Designing a minibinder for a bacterial transferase family protein

How can a small helical protein cover a surface where greasy and charged groups lie side by side? This site on a bacterial transferase family protein mixes leucines, valine, methionine and aromatic rings with lysines, glutamates and an arginine. A binder has to shield the nonpolar parts from water without leaving buried charges short of partners.

Target sequence: MSNRLVNARGMSPVIGEKVFVADNARIISNVEIGDGSSIWYNVVIRGDVMPIRIGKEVNVQDGSVIHGTYEKWGTTLHDRVTIGHLVMLHGCEIGRGTLVGMGSIIMDGCKVGEHCLIGAGTLITEGTEIPPRSLVVGRPGKVKRALTDEEVALLEKSADNYLLYKTWY

Starting binder, 79 residues: QSFLDTIKDPADRLMYQDFLDARKMFFSQSAEIEEEFMRKLEEAEGGGELTEEEVLEEYEEDLEDLMIVFQTILMHIFN

The binder meets the target mainly through its second and third helices. Every structure and change in binding described here is computed, and none is measured. Each candidate is made from the best design so far, called the working design, and compared with it.

1. What do S28T in helix 2 and H76E in helix 3 do together? Result: Predicted binding is essentially unchanged, and neither mutation is kept. The binder's Ser28 only grazes target Glu150, and threonine finds no lasting partner. Glutamate at 76 preserves histidine's hydrogen bond to target Gln61 and its contact with Leu99, which may explain the tolerance.

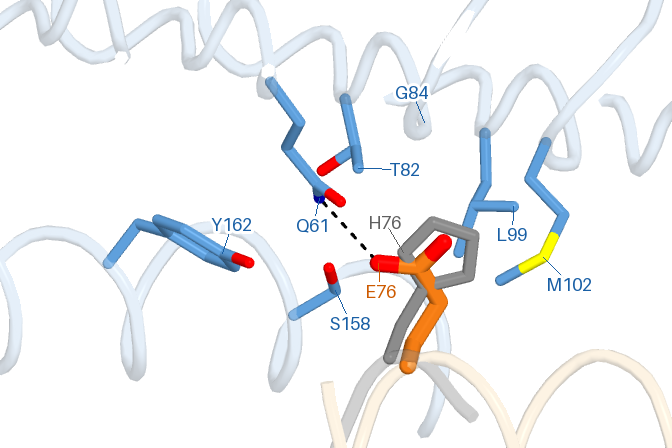
H76E near target Gln61, Leu99 and Met102, with the old side chain in gray, the new one in orange and target residues in blue. In every panel, a dashed line is a polar contact in that particular model; the description keeps to bonds found in a majority of the models.

2. What happens when D18E and D65E lengthen two acidic side chains? Result: Predicted affinity falls, and the pair is dropped. Binder Asp18 in helix 2 forms a salt bridge with target Lys157 and a hydrogen bond with Asn161, while binder Asp65 in helix 3 rests against target Leu135 and Lys144. The candidate cannot be placed reliably on the target, so neither mutation can be singled out.

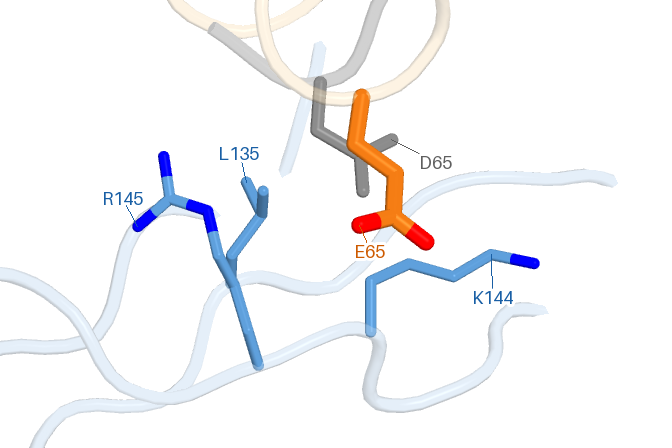
D65E beside target Leu135, Lys144 and Arg145.

3. How does I77H, at the end of helix 3, fare? Result: Predicted affinity holds about level, so isoleucine stays. Ile77 of the binder only brushes target Tyr165. Histidine lies against target Leu154 and Ser158, hydrogen-bonds to the Leu154 backbone, and bonds through its own backbone to Tyr165. Binder His76 also gains contacts with target Gly84 and Met102, while binder Asp21 stops packing against target Lys157. The added contacts bring no clear benefit.

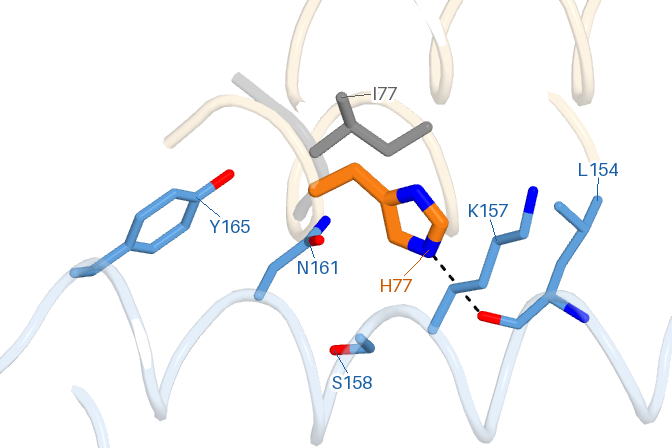
I77H with target Leu154, Ser158 and Tyr165.

4. What if D18Y replaces an acid with an aromatic ring? Result: Predicted binding is about the same, and the mutation is set aside. Tyrosine gives up the salt bridge to target Lys157, but spreads across Leu154, Lys157, Ser158 and Asn161 and hydrogen-bonds to the Leu154 backbone. Broader packing plausibly offsets the lost charge pair.

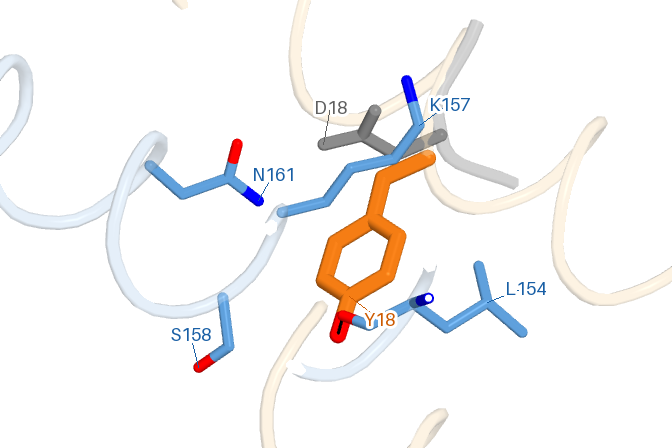
D18Y among target Leu154, Lys157, Ser158 and Asn161.

5. What follows from L14I in helix 2 with L66K in helix 3? Result: The pair is predicted to diminish binding, so both leucines remain. Binder Leu14 lightly touches target Asn161 and Leu164, and binder Leu66 skims target Arg145 and Glu151. No dependable bound arrangement emerges for the candidate, and such faint original contacts do not explain the loss.

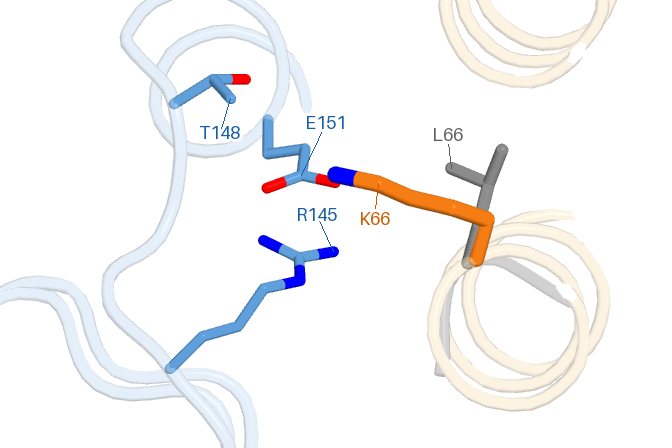
L66K near target Arg145, Thr148 and Glu151.

6. What does L14M do alone? Result: Predicted affinity hardly moves, and the working design stands. Flexible methionine settles against target Asn161 and Leu164, which leucine only just reaches, but closer contact here seems to count for little.

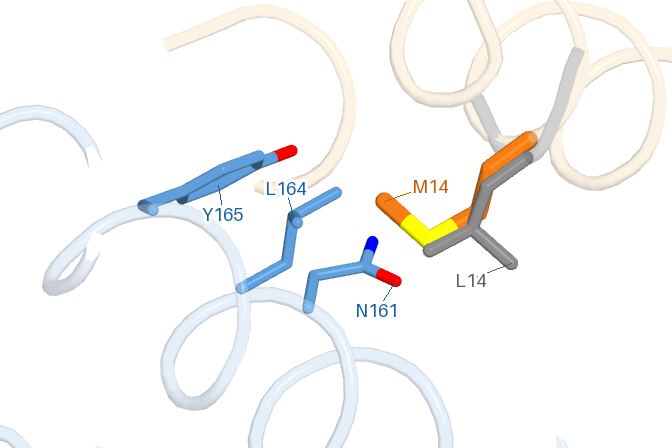
L14M alongside target Asn161, Leu164 and Tyr165.

7. How does helix 2 respond to M25S and Q29R? Result: Predicted binding is roughly unchanged, and neither is adopted. Binder Met25 covers target Glu150, Glu151 and Leu154, which the short serine scarcely reaches. Binder Gln29 hydrogen-bonds to target Thr148 and Glu150, whereas arginine puts its positive charge close to target Arg145. These contacts look poorer and do not account for the level outcome.

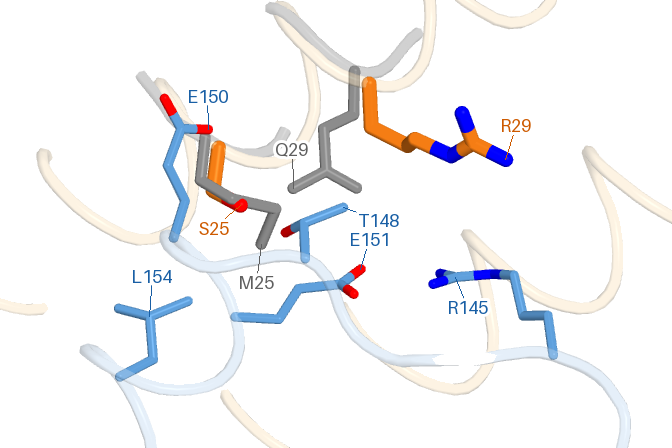
M25S and Q29R with target Arg145, Thr148, Glu150, Glu151 and Leu154.

8. What is the effect of A22W in helix 2? Result: Predicted affinity decreases, and alanine is retained. The methyl group of binder Ala22 sits directly against target Leu154. With tryptophan there, the binder's placement becomes uncertain, perhaps because the large ring holds the helix away from the target.

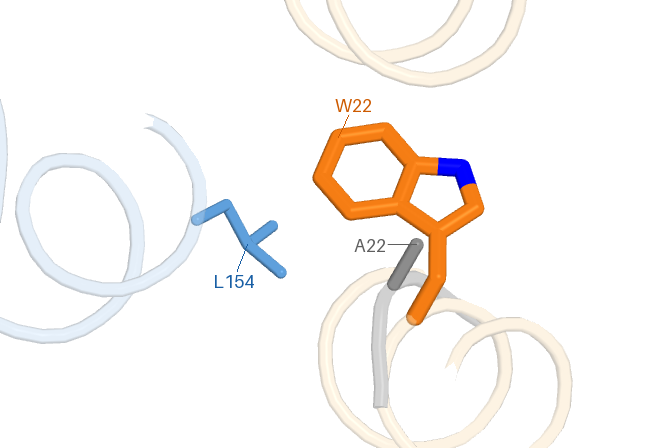
A22W next to target Leu154.

9. What about M38Q, farther along helix 2? Result: There is no clear predicted gain or loss, and methionine stays. Neither side chain has a lasting contact with the target, which is probably why the added polarity matters so little.

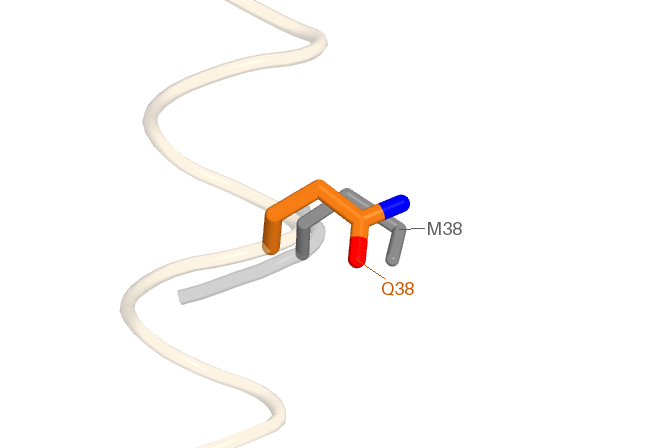
M38Q, with no target residue close enough to be drawn.

10. What comes of pairing M25W with Q29N? Result: Predicted binding is reduced, and the candidate is discarded. It has no reliable modelled complex, leaving only the old contacts as a guide. A rigid ring may fit poorly where methionine lies over target Glu150, Glu151 and Leu154, or the shorter amide may sit awkwardly by target Thr148. The two effects cannot be separated.

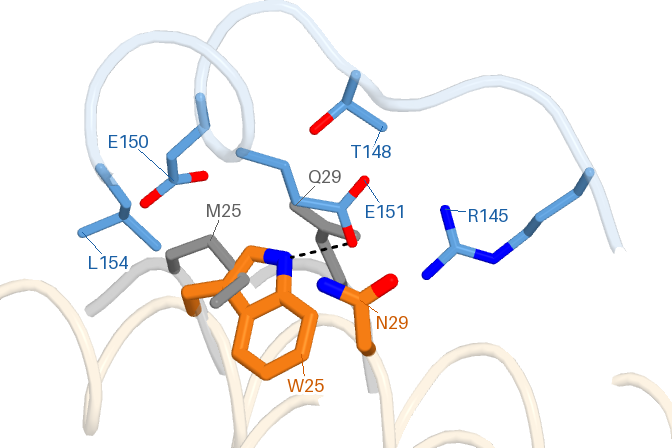
M25W and Q29N near target Thr148, Glu150, Glu151 and Leu154.

11. How do L66Y and I77T, both in helix 3, affect the design? Result: They bring a predicted loss of affinity and are left behind. Binder Leu66 makes only glancing contact with target Arg145 and Glu151, as does binder Ile77 with target Tyr165. The candidate's position on the target is uncertain, and the contacts leave the cause open.

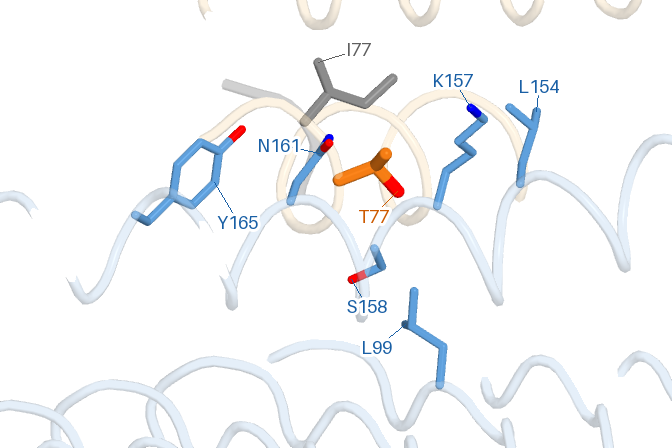
I77T with target Leu154, Ser158, Asn161 and Tyr165.

12. What happens when D18Q and D65L remove two negative charges? Result: Predicted affinity rises, and this becomes the working design. Binder Gln18 loses the salt bridge but still lies along target Lys157 and hydrogen-bonds to Asn161, while binder Asp21 no longer packs against that lysine. Binder Leu65 meets target Leu135 and Lys144, as aspartate does. A nonpolar side chain may better suit a leucine and the hydrocarbon stem of a lysine, though the credit belongs to the pair.

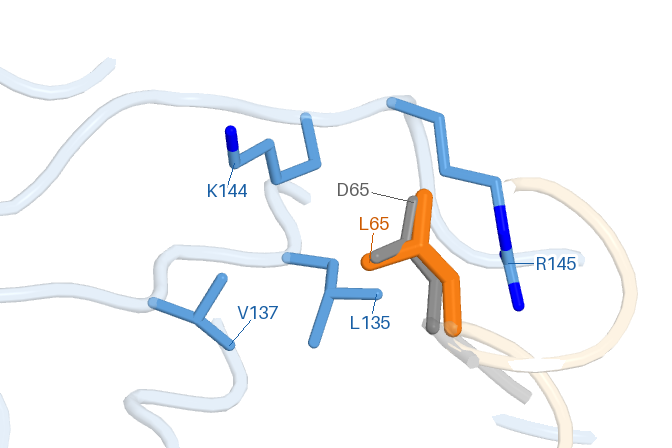
D65L beside target Leu135, Val137 and Lys144.

13. What does M15W in helix 2 change? Result: Predicted binding is much the same, so it is not carried forward. Binder Met15 leans on target Tyr165, whereas tryptophan makes no consistent contact. Binder His76 meanwhile picks up contacts with target Gly84 and Met102. These may compensate, or the methionine contact may simply be dispensable.

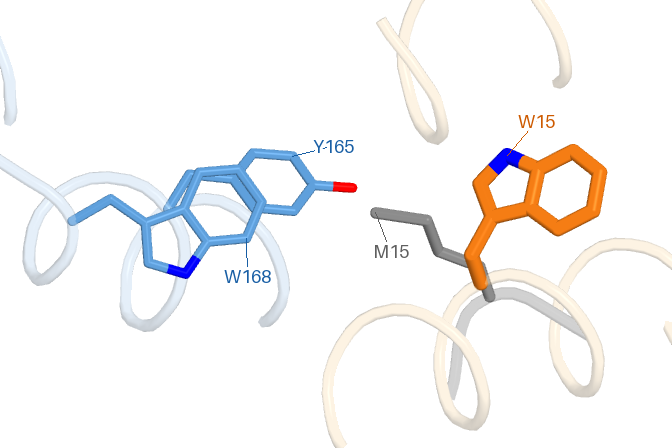
M15W near target Tyr165 and Trp168.

14. What if M15R and T72E add a charge to each of the two helices? Result: Together they are predicted to boost binding, and both join the working design. Binder Arg15 only skims target Tyr165 and Trp168. Binder Glu72 keeps threonine's contact with target Leu117, extends to Gly119 and Ala120, and hydrogen-bonds to the Ala120 backbone. Elsewhere in the binder, Val69 gains target Leu117, Ile68 loses target Val137, and Ile77 loses a backbone hydrogen bond to target Tyr165. Glutamate's reach into the target loop is a plausible cause, but neither mutation is tested alone.

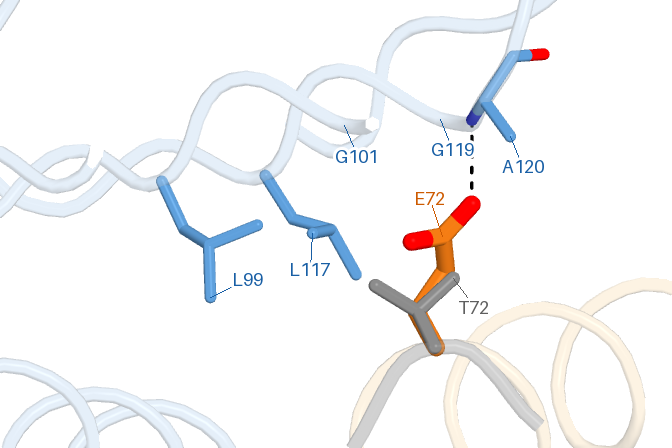
T72E with target Leu117, Gly119 and Ala120.

15. How does I73V, which trims one carbon from a helix 3 side chain, turn out? Result: Predicted affinity falls sharply, and isoleucine is kept. Binder Ile73 presses against target Leu154, and with valine no trustworthy bound arrangement is found. This suggests that the interface depends on filling this nonpolar space closely.

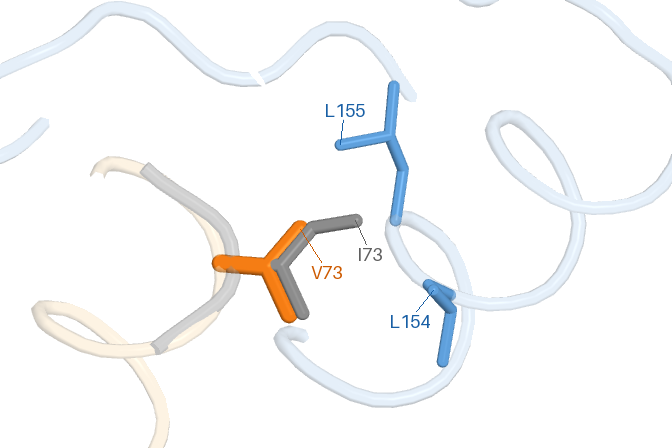
I73V next to target Leu154 and Leu155.

16. What is the outcome of M75R in helix 3? Result: Predicted binding is improved, and the mutation enters the working design. Binder Met75 by now only grazes target Met102 and Ala120, whereas arginine packs against Met102, possibly using its long stem while its charge stays in water. Binder Ile68 regains target Val137, binder His76 hydrogen-bonds to the backbone of target Leu154, and binder Ala11 shifts from target Trp168 to Leu164. Binder Glu72 loses its contact with target Gly119 and its bond to Ala120, so the gain may reflect a wider resettling.

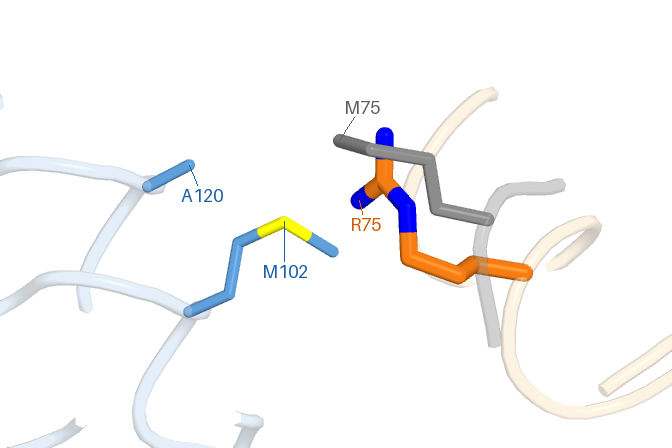
M75R beside target Met102 and Ala120.

17. What do Q18D and E72Y do in combination? Result: Predicted affinity decreases greatly, and both are rejected. Binder Gln18 contacts target Lys157 and Asn161, and binder Glu72 rests on target Leu117, but the candidate has no convincing placement. Since the starting design accommodates aspartate at 18, crowding by tyrosine is a reasonable suspicion, although either mutation could contribute.

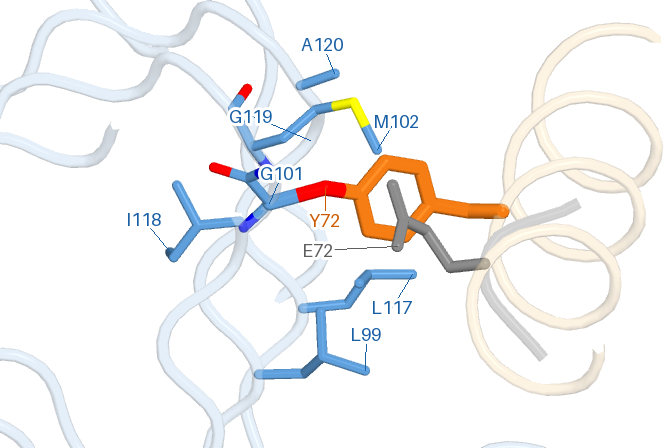
E72Y among target Leu99, Met102, Leu117 and Ala120.

The best design overall is candidate 16, which carries M15R, D18Q, D65L, T72E and M75R. Its predicted binding is far better than that of the starting binder, and its interface is modelled with confidence.

Final sequence: QSFLDTIKDPADRLRYQQFLDARKMFFSQSAEIEEEFMRKLEEAEGGGELTEEEVLEEYEEDLELLMIVFQEILRHIFN

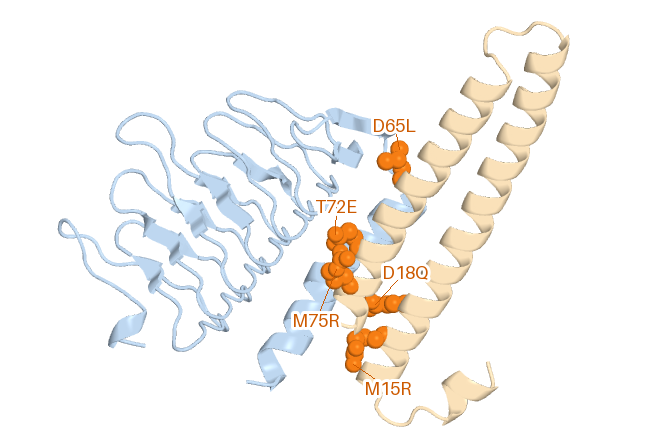
The whole final complex, with the target in pale blue, the binder in pale orange and side chains that differ from the start as orange spheres.

What does this target want from a binder? The predictions favor a nonpolar face on binder helix 3, where Leu65, Ile68, Val69 and Ile73 cover the target's Leu117, Leu135, Val137, Leu154 and Leu155. Long charged side chains suit the positions beside it, with binder Glu72 on target Leu117 and binder Arg75 on target Met102. Of the retained mutations, only M75R shows its predicted benefit alone. The binder's His76, Ile77 and Asn79 add hydrogen bonds along the target helix from Leu154 to Tyr165.

On helix 2, the favored design has a neutral amide at 18 against target Lys157 and Asn161, and arginine at 15 against target Tyr165. Binder Met25 and Gln29 lie near target Glu151 and tolerate some replacement. The predictions argue most directly against shortening binder Ile73 or putting a bulky ring at 22. They also disfavor the pairs D18E with D65E, L14I with L66K, M25W with Q29N, L66Y with I77T and, especially, Q18D with E72Y.